The target is a PASTA domain-containing protein from Eubacteriales, possibly one domain of a longer chain.

Target sequence: MAAPVGGKVFSEILPYLEVNQGNKDEIQEMEKVETPDIMGKTVREAEKVLKERNLNMSMETEEVDKEVAIIKEQVPQAGITVNSGSLVYVKIE

Starting nanobody, numbered sequentially along the chain: QVQLQESGGGLVQPGGSLRLSCTASESSVIILEAGWYRQISGKERELVARINLIFDRTDYSDSVKGRFTITRDNTKNTVYLQMNSLKRGDTAVYYCNAEILYRNEAQNIWGQGTQVTVSS

Predicted complex (target, then binder):
Amino acid sequence: MAAPVGGKVFSEILPYLEVNQGNKDEIQEMEKVETPDIMGKTVREAEKVLKERNLNMSMETEEVDKEVAIIKEQVPQAGITVNSGSLVYVKIE
Amino acid sequence: QVQLQESGGGLVQPGGSLRLSCTASESSVIILEAGWYRQISGKERELVARINLIFDRTDYSDSVKGRFTITRDNTKNTVYLQMNSLKRGDTAVYYCNAEILYRNEAQNIWGQGTQVTVSS
């Protein structure tokens, strides 16, 4: 099992709270990135494209061959503006 | 400007139940992930439950597993927290948080909080 899912999730969520706790009107905008089109790429290819743009991939299942599995859905879709470091959710099937 | 509206808090006896709701203010919003956090007096805000609406996966803190259930209505911009078997230690302000898509942008937003008090 992944390190206790609750524990890992909690650790990864806390940085979001710190960013959102600042003075919203006076804080420099977070860096924005446009979501690339990764539809039809292998998981390996998609990971590379996302990493180049400071984005991260979230997958429904980790039991895949990254060299063969093909991205069938992505959320958000290509062209949507997100913050740097954001997740792009992908489905293989 | 999108806002999250929480409702359903209140006073309840130990062993009782409450259902919290969190609704996005704009109908064109798409919620990607949402969750409930709580702040027990004198402590830092902590995750209670979170749902990923893309994968339909849920996560719960150990302290609420088996007692609380997070769900959503697939056709609505509303996420629910069913809280059963409430204990005095569940007394807190509960906040909704959501990652949303709106007008070609993803945003993270917080509700203003709703008080849950478990007392005999």

Every structure and every outcome described here is computed by a structure prediction model; no binding has been measured in an assay.

The first mutant carries I54K. I54 lies in CDR2 of the binder, where its side chain packs against the target's V75 and Y89 and its backbone hydrogen-bonds to the target's K91. Relative to the parent, I54K is predicted to make the interaction with the target much weaker, and the parent is kept. The model finds no reliable placement for the mutant, so its new contacts cannot be read. Lysine probably fails here because it brings a charge to a greasy contact.

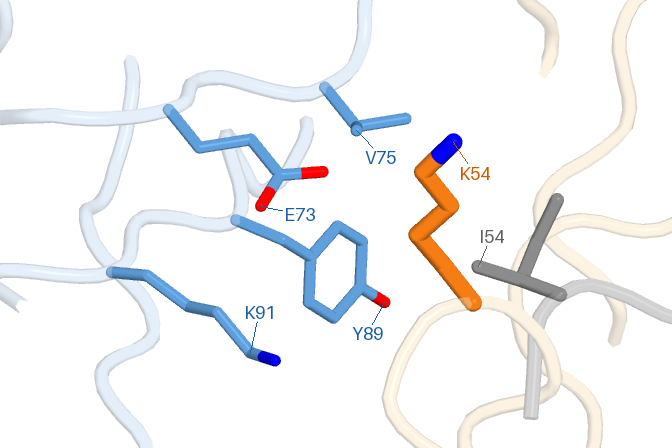
I54K beside the target's E73, V75, Y89 and K91, with the old side chain gray, the new one orange and the target's residues blue. Each close-up shows one of several predicted models, with close polar atoms joined by dashes; the description keeps to bonds found in a majority of the models.

The next mutant combines L32K, F55W, D59E and N104D. In the parent, L32 (CDR1) rests on the target's V75 and Y89, and F55 (CDR2) covers S58, M59, E60, Y89 and K91. N104 (CDR3) packs against I80 and pairs backbone to backbone with T81, while D59 (CDR2) has no lasting contact. Binder with L32K/F55W/D59E/N104D: a far weaker predicted hit than the parent, which stays in place. No trustworthy pose emerges. The charge introduced at position 32, next to V75, may contribute, but the four changes cannot be separated.

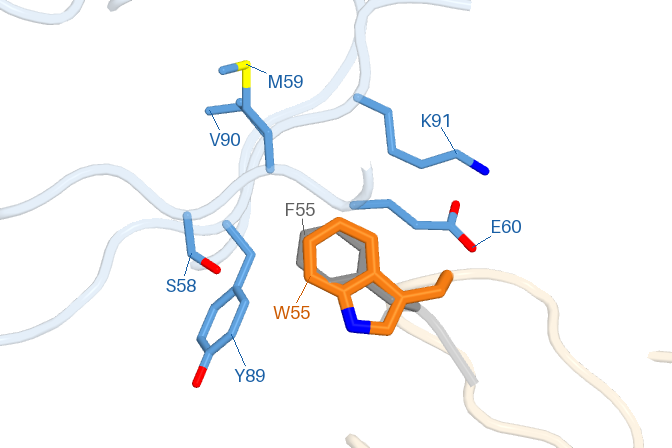
F55W beside the target's S58, M59, E60, Y89, V90 and K91.

E33Y, I54L, F55S and N104G come together in the following mutant. E33 (CDR1) hydrogen-bonds to the target's Y89. I54 and F55 form the CDR2 contacts already described, and N104 touches I80 and pairs with T81. E33Y/I54L/F55S/N104G is predicted to render the binder far less potent at binding the target, and the parent is unchanged. The mutant is not placed with any certainty. Serine at 55 gives up a large aromatic surface, which may be part of the loss, though no single change can be held responsible.

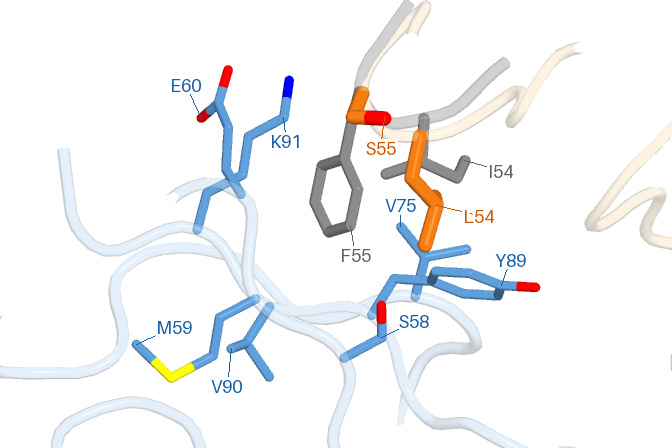
F55S and I54L, laid onto the earlier design's pose, beside the target's S58, M59, E60, V75, Y89, V90 and K91.

Another four-part mutant has N52G, F55N, D59N and L101V. N52 (CDR2) makes only marginal contact with the target's Y89, and D59 has no steady partner. F55 holds its broad contact from S58 to K91, and L101 (CDR3) packs against P76. Once N52G/F55N/D59N/L101V is made, the interaction with the target is predicted to be severely undermined, so the parent remains. The model again cannot settle the complex. Asparagine at 55 is smaller and more polar than phenylalanine, a plausible but unisolated cause.

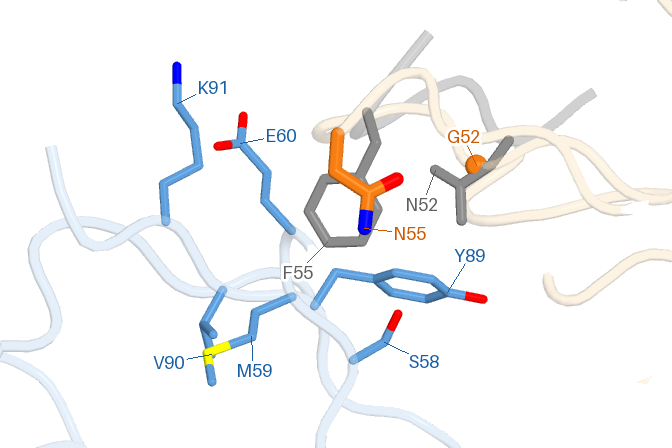
F55N and N52G beside the target's S58, M59, E60, Y89, V90 and K91.

I30T, I54P, L101I and A106E are made together next. I30 (CDR1) has no lasting contact. I54 touches the target's V75 and Y89, L101 touches P76, and A106 (CDR3) pairs backbone to backbone with T81. The effect of I30T/I54P/L101I/A106E on target engagement is predicted to be negligible, and the parent is kept. The pose shifts. P54 retains only Y89, whereas I101 reaches I80 as well as P76, E106 adds contact with V82 while keeping its pairing, and F55 gains V90. The gains and losses may roughly cancel.

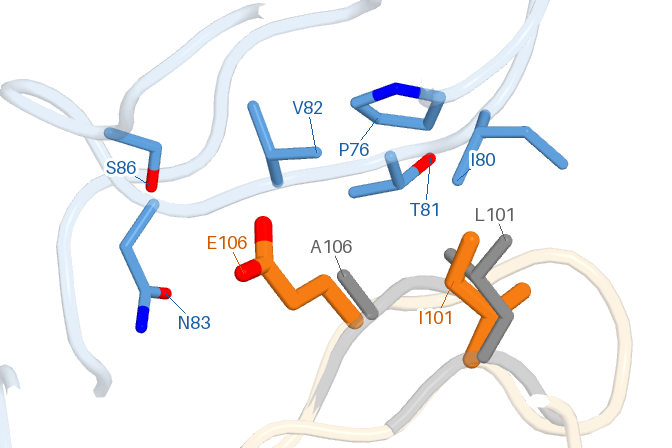
A106E and L101I beside the target's P76, I80, T81, V82, N83 and S86.

E99L is a single change in CDR3, at a position where the parent's glutamate has no steady contact with the target. Relative to the parent, E99L is predicted to make the interaction with the target stronger, and this mutant becomes the new parent. L99 now packs against the target's Y89. The pose also shifts, and L101 exchanges P76 for I80. The likely reason is that a greasy side chain suits the aromatic face of Y89 better than a charged one.

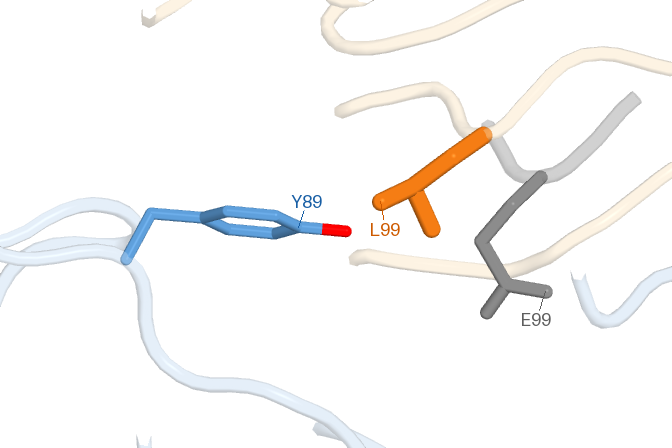
E99L beside the target's Y89.

With E99L carried forward, the next mutant adds L32F, E33T and L101F. In the new parent, L32 packs against the target's V75, E33 hydrogen-bonds to Y89, and L101 packs against I80. Binder with L32F/E33T/L101F: a weaker predicted hit than the parent, which is retained. F32 touches both V75 and P76, and F101 still reaches I80, but T33 has only slight contact with Y89. Losing the hydrogen bond from position 33 may outweigh the added aromatic surface, although the changes were made together.

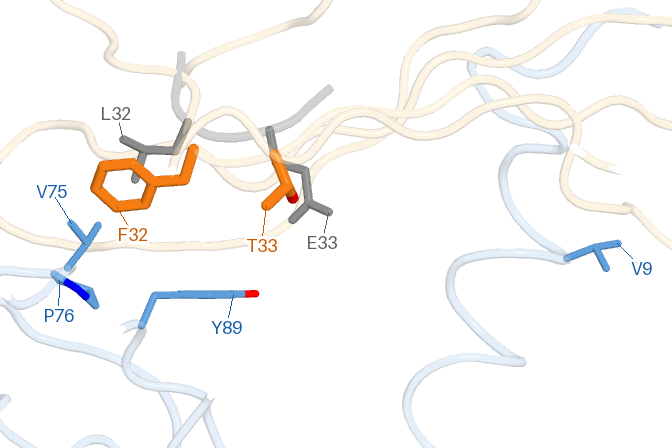
L32F and E33T beside the target's V9, V75, P76 and Y89.

L32A, E33G, L101F and E105G form the next set. The first three replace the side chains that meet the target's V75, Y89 and I80. E105 (CDR3) forms a salt bridge with K32 and packs against T81. L32A/E33G/L101F/E105G is predicted to render the binder far less potent at binding the target, and the parent stands. The model gives no usable pose. Three of the changes strip away side chains, including the negative charge facing K32, so a shortage of contacts is a reasonable inference.

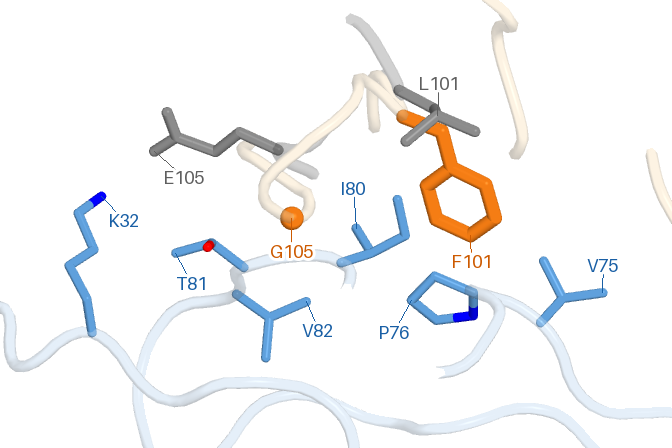
L101F and E105G, laid onto the earlier design's pose, beside the target's K32, V75, P76, I80, T81 and V82.

F55H, R57K and N108L follow. F55 covers the target's S58, M59, E60, Y89 and K91. R57 (CDR2) packs against E60 and hydrogen-bonds to its backbone, and N108 (CDR3) has no steady contact. Once F55H/R57K/N108L is made, the interaction with the target is predicted to be badly undermined, and the parent does not change. The predicted complex is too uncertain to read. Histidine is aromatic but smaller and more polar than phenylalanine, which may suit this contact less well; the other two changes could also matter.

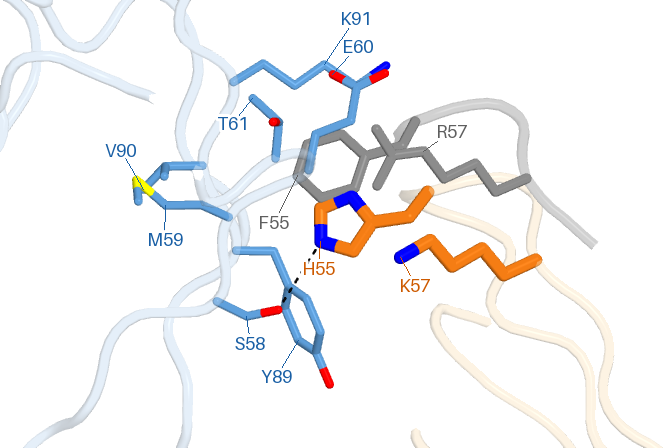
F55H and R57K beside the target's S58, M59, E60, T61, Y89, V90 and K91.

The next mutant holds E33S, I54V, D56K and R103S. E33 hydrogen-bonds to the target's Y89, and I54 packs against V75 and Y89 while its backbone bonds to K91. D56 (CDR2) and R103 (CDR3) have no lasting contacts. The effect of E33S/I54V/D56K/R103S on target engagement is predicted to be close to nil, leaving the parent as it was. V54 keeps every contact of I54, as expected of another greasy side chain. S33 hydrogen-bonds to E18 instead of Y89, and in the shifted pose Y37 meets V19, L47 meets Y16 and R50 meets E18.

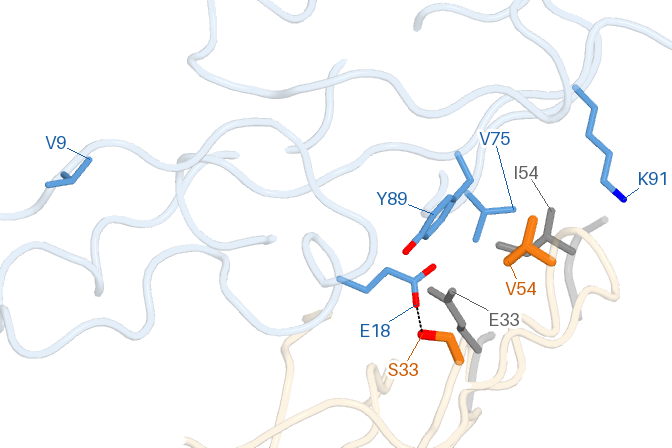
I54V and E33S beside the target's V9, E18, V75, Y89 and K91.

L32I, I54V and A106E are combined next. L32 rests on the target's V75, I54 makes its usual contacts with V75, Y89 and K91, and A106 contributes only its backbone pairing with T81. Relative to the parent, L32I/I54V/A106E is predicted to make the interaction with the target stronger, and all three changes are carried forward. I32 touches both V75 and Y89, V54 preserves the contacts of I54, and E106 keeps its pairing while packing against V82. L101 moves from I80 back to P76. The extra side-chain contact may help, but its sources are not separated.

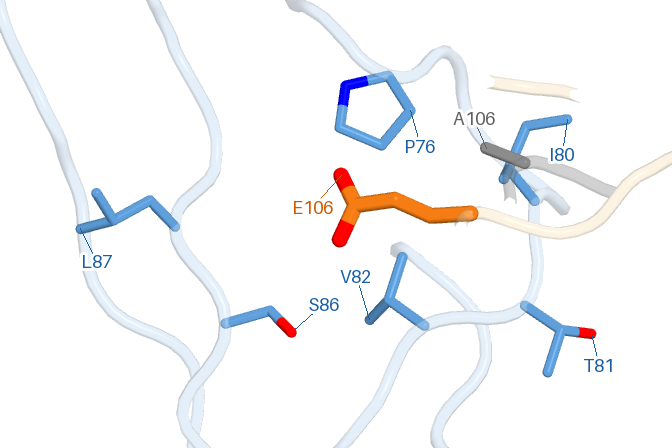
A106E beside the target's P76, I80, T81, V82, S86 and L87.

R57S is made alone. In the current parent, R57 hydrogen-bonds to the backbone of the target's E60. Binder with R57S: a comparable predicted hit to the parent, which is kept. S57 has no steady contact with the target, and the pose shifts somewhat. The hydrogen bond from R57 therefore appears dispensable in this background.

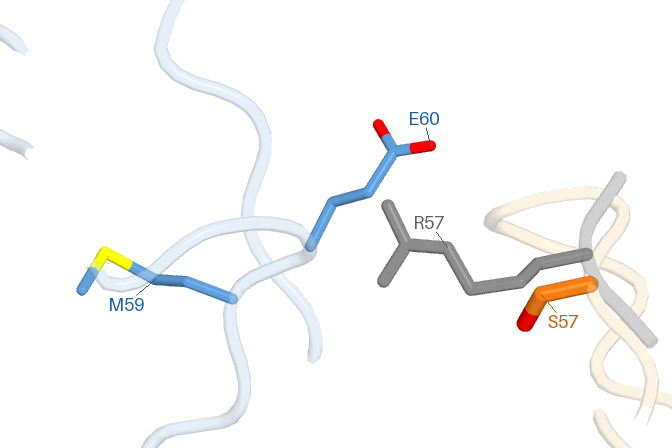
R57S beside the target's M59 and E60.

The next mutant has I32A, R57I and E106I. I32 packs against the target's V75 and Y89, R57 bonds to the backbone of E60, and E106 packs against V82 while pairing with T81. I32A/R57I/E106I is predicted to render the binder far less potent at binding the target, and the parent remains. No dependable arrangement is found. Alanine at 32 offers much less greasy surface than isoleucine, a possible contributor that this combination cannot confirm.

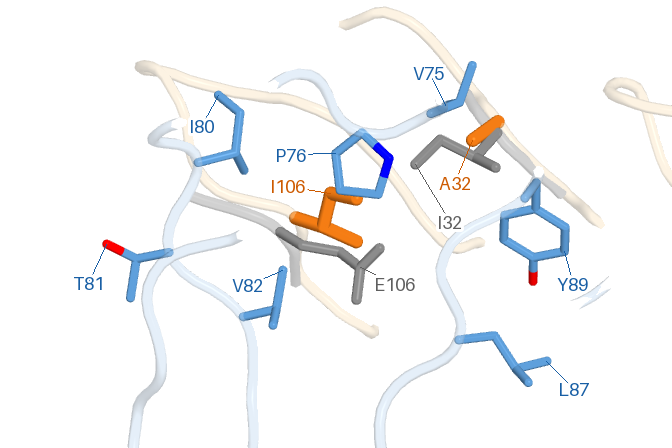
E106I and I32A, laid onto the earlier design's pose, beside the target's V75, P76, I80, T81, V82, L87 and Y89.

N104S is another single change. N104 uses its side chain to hydrogen-bond to the backbone of the target's G79 and its backbone to pair with T81. Once N104S is made, the interaction with the target is predicted to be preserved as in the parent, which is not replaced. S104 loses the bond to G79 but keeps the pairing with T81, and the pose shifts. The retained backbone pairing may explain why the loss is tolerated.

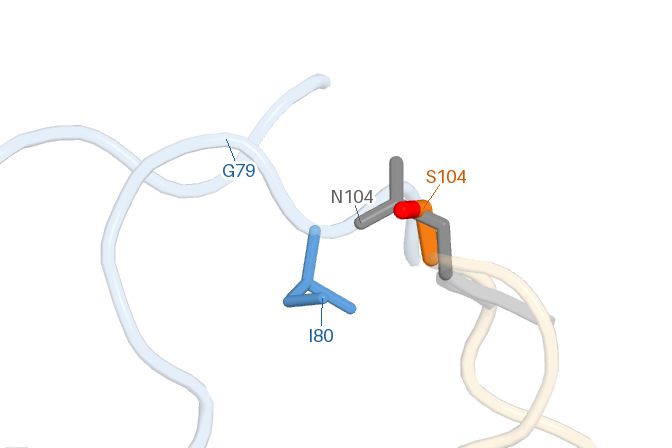
N104S beside the target's G79 and I80.

L99W, E105L and E106N then change three neighbouring parts of CDR3. L99 packs against the target's Y89, E105 forms a salt bridge with K32, and E106 packs against V82 and pairs with T81. The effect of L99W/E105L/E106N on target engagement is predicted to be a large reduction, and the parent is kept. The mutant's position on the target is unresolved. Leucine at 105 cannot answer the positive charge of K32, which may be one reason among several.

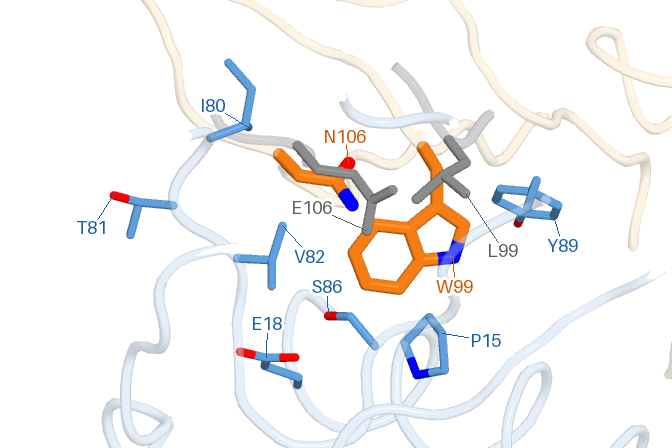
E106N and L99W beside the target's P15, E18, I80, T81, V82, S86 and Y89.

F55N now appears by itself. F55 packs against the target's S58, M59, E60, Y89 and K91. Relative to the parent, F55N is predicted to make the interaction with the target much weaker, and the parent stays. The model cannot place this mutant convincingly either. Because nothing else differs, the loss belongs to this position: a small polar side chain probably cannot replace the broad aromatic contact.

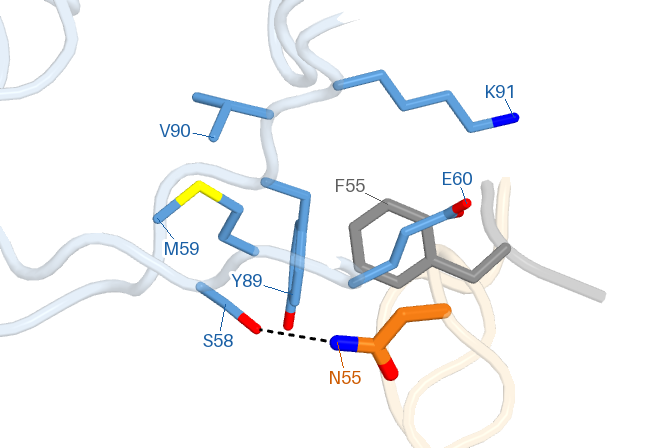
F55N beside the target's S58, M59, E60, Y89, V90 and K91.

E33D, R50D, I100L and L101I are made together. E33 hydrogen-bonds to the target's Y89, and L101 packs against P76. R50 (CDR2) and I100 (CDR3) have no steady contact. Binder with E33D/R50D/I100L/L101I: a stronger predicted hit than the parent, and it becomes the new parent with all four changes. D33 forms a salt bridge with K8, and I101 packs against both P76 and I80, while D50 and L100 remain without steady contacts. The pairing of opposite charges at K8 may help, but the gain belongs to the set.

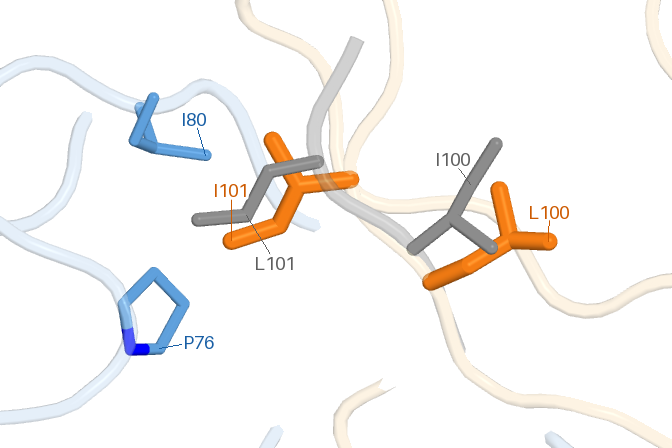
L101I and I100L beside the target's P76 and I80.

The next mutant has F55H, L99Q and E106H. In the current parent, F55 packs against the target's M59, E60, Y89 and K91, L99 against K8 and Y89, and E106 against V82 while pairing with T81. F55H/L99Q/E106H is predicted to render the binder far less potent at binding the target, and the parent is retained. The modelled pose is not dependable. Polar side chains replace greasy ones at both 55 and 99, a likely but unseparated cause.

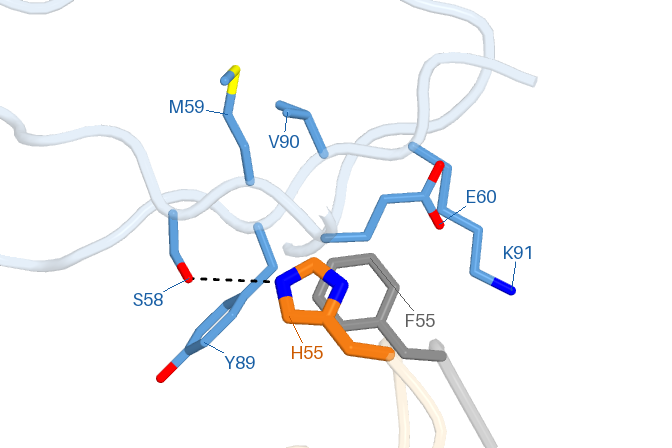
F55H beside the target's S58, M59, E60, Y89, V90 and K91.

The last mutant carries F55W, A98S and E106K. F55 and E106 make the contacts just described, and A98 (CDR3) only grazes the target's K8. Once F55W/A98S/E106K is made, the interaction with the target is predicted to be strongly undermined, and the parent stands. Here the new contacts are visible. W55 keeps the old contacts, adds S58 and hydrogen-bonds to the backbone of V90. K106 keeps its contacts and gains a salt bridge with E12. V54 and E105 also gain contacts, with K91 and T81, but S98 has none and L99 loses Y89. This contact list does not explain so large a loss.

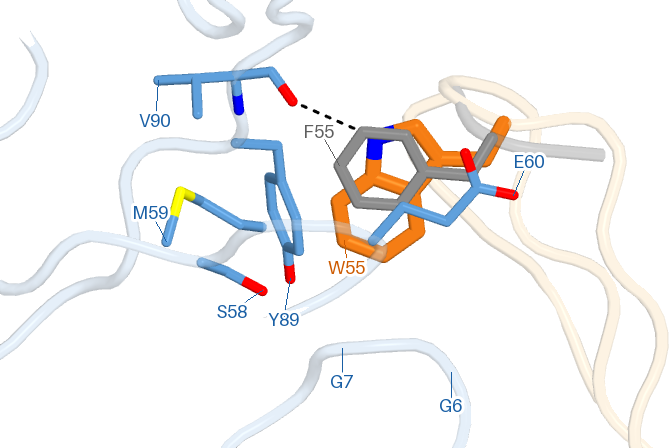
F55W beside the target's G6, G7, S58, M59, E60, Y89 and V90.

The best design is therefore the one carrying L32I, E33D, R50D, I54V, E99L, I100L, L101I and A106E, predicted to bind far better than the start.

Final nanobody sequence: QVQLQESGGGLVQPGGSLRLSCTASESSVIIIDAGWYRQISGKERELVADINLVFDRTDYSDSVKGRFTITRDNTKNTVYLQMNSLKRGDTAVYYCNALLIYRNEEQNIWGQGTQVTVSS

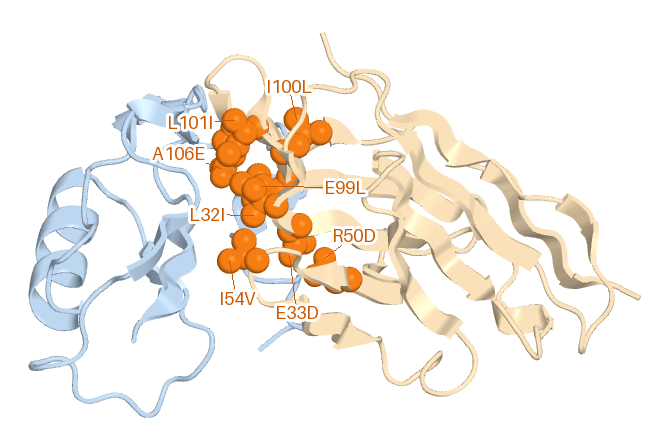
The whole final complex, with the target pale blue, the binder pale orange and the side chains that differ from the start shown as orange spheres.

Taken together, the predictions favor a binder that lays greasy side chains over the target's V75 and Y89. Phenylalanine at 55 is the firmest requirement: asparagine fails there alone, and serine, histidine and tryptophan appear only in sets that lose heavily. Position 54 favors a greasy side chain such as isoleucine or valine, and lysine there is harmful by itself. Leucine at 99 helps on its own by meeting Y89. Isoleucine at 32 and 101 belongs to improved sets, while alanine or lysine at 32 and phenylalanine at 101 occur only in weaker ones.

Charge seems useful at the edges. Aspartate at 33 faces the target's K8 and glutamate at 105 faces K32, although neither contribution is isolated. Glutamate at 106 packs against V82 in both a neutral set and an improved one, while its replacements all fall in failing sets. At 104, the backbone pairing with T81 appears to matter more than the side chain, since serine is tolerated. The arginine at 57 can become serine without apparent cost.

The predictions advise against placing a charge at 54 or a small polar residue at 55, and suggest caution about removing the acid at 105. They also warn against counting contacts alone, since the final mutant gained several and still fared far worse.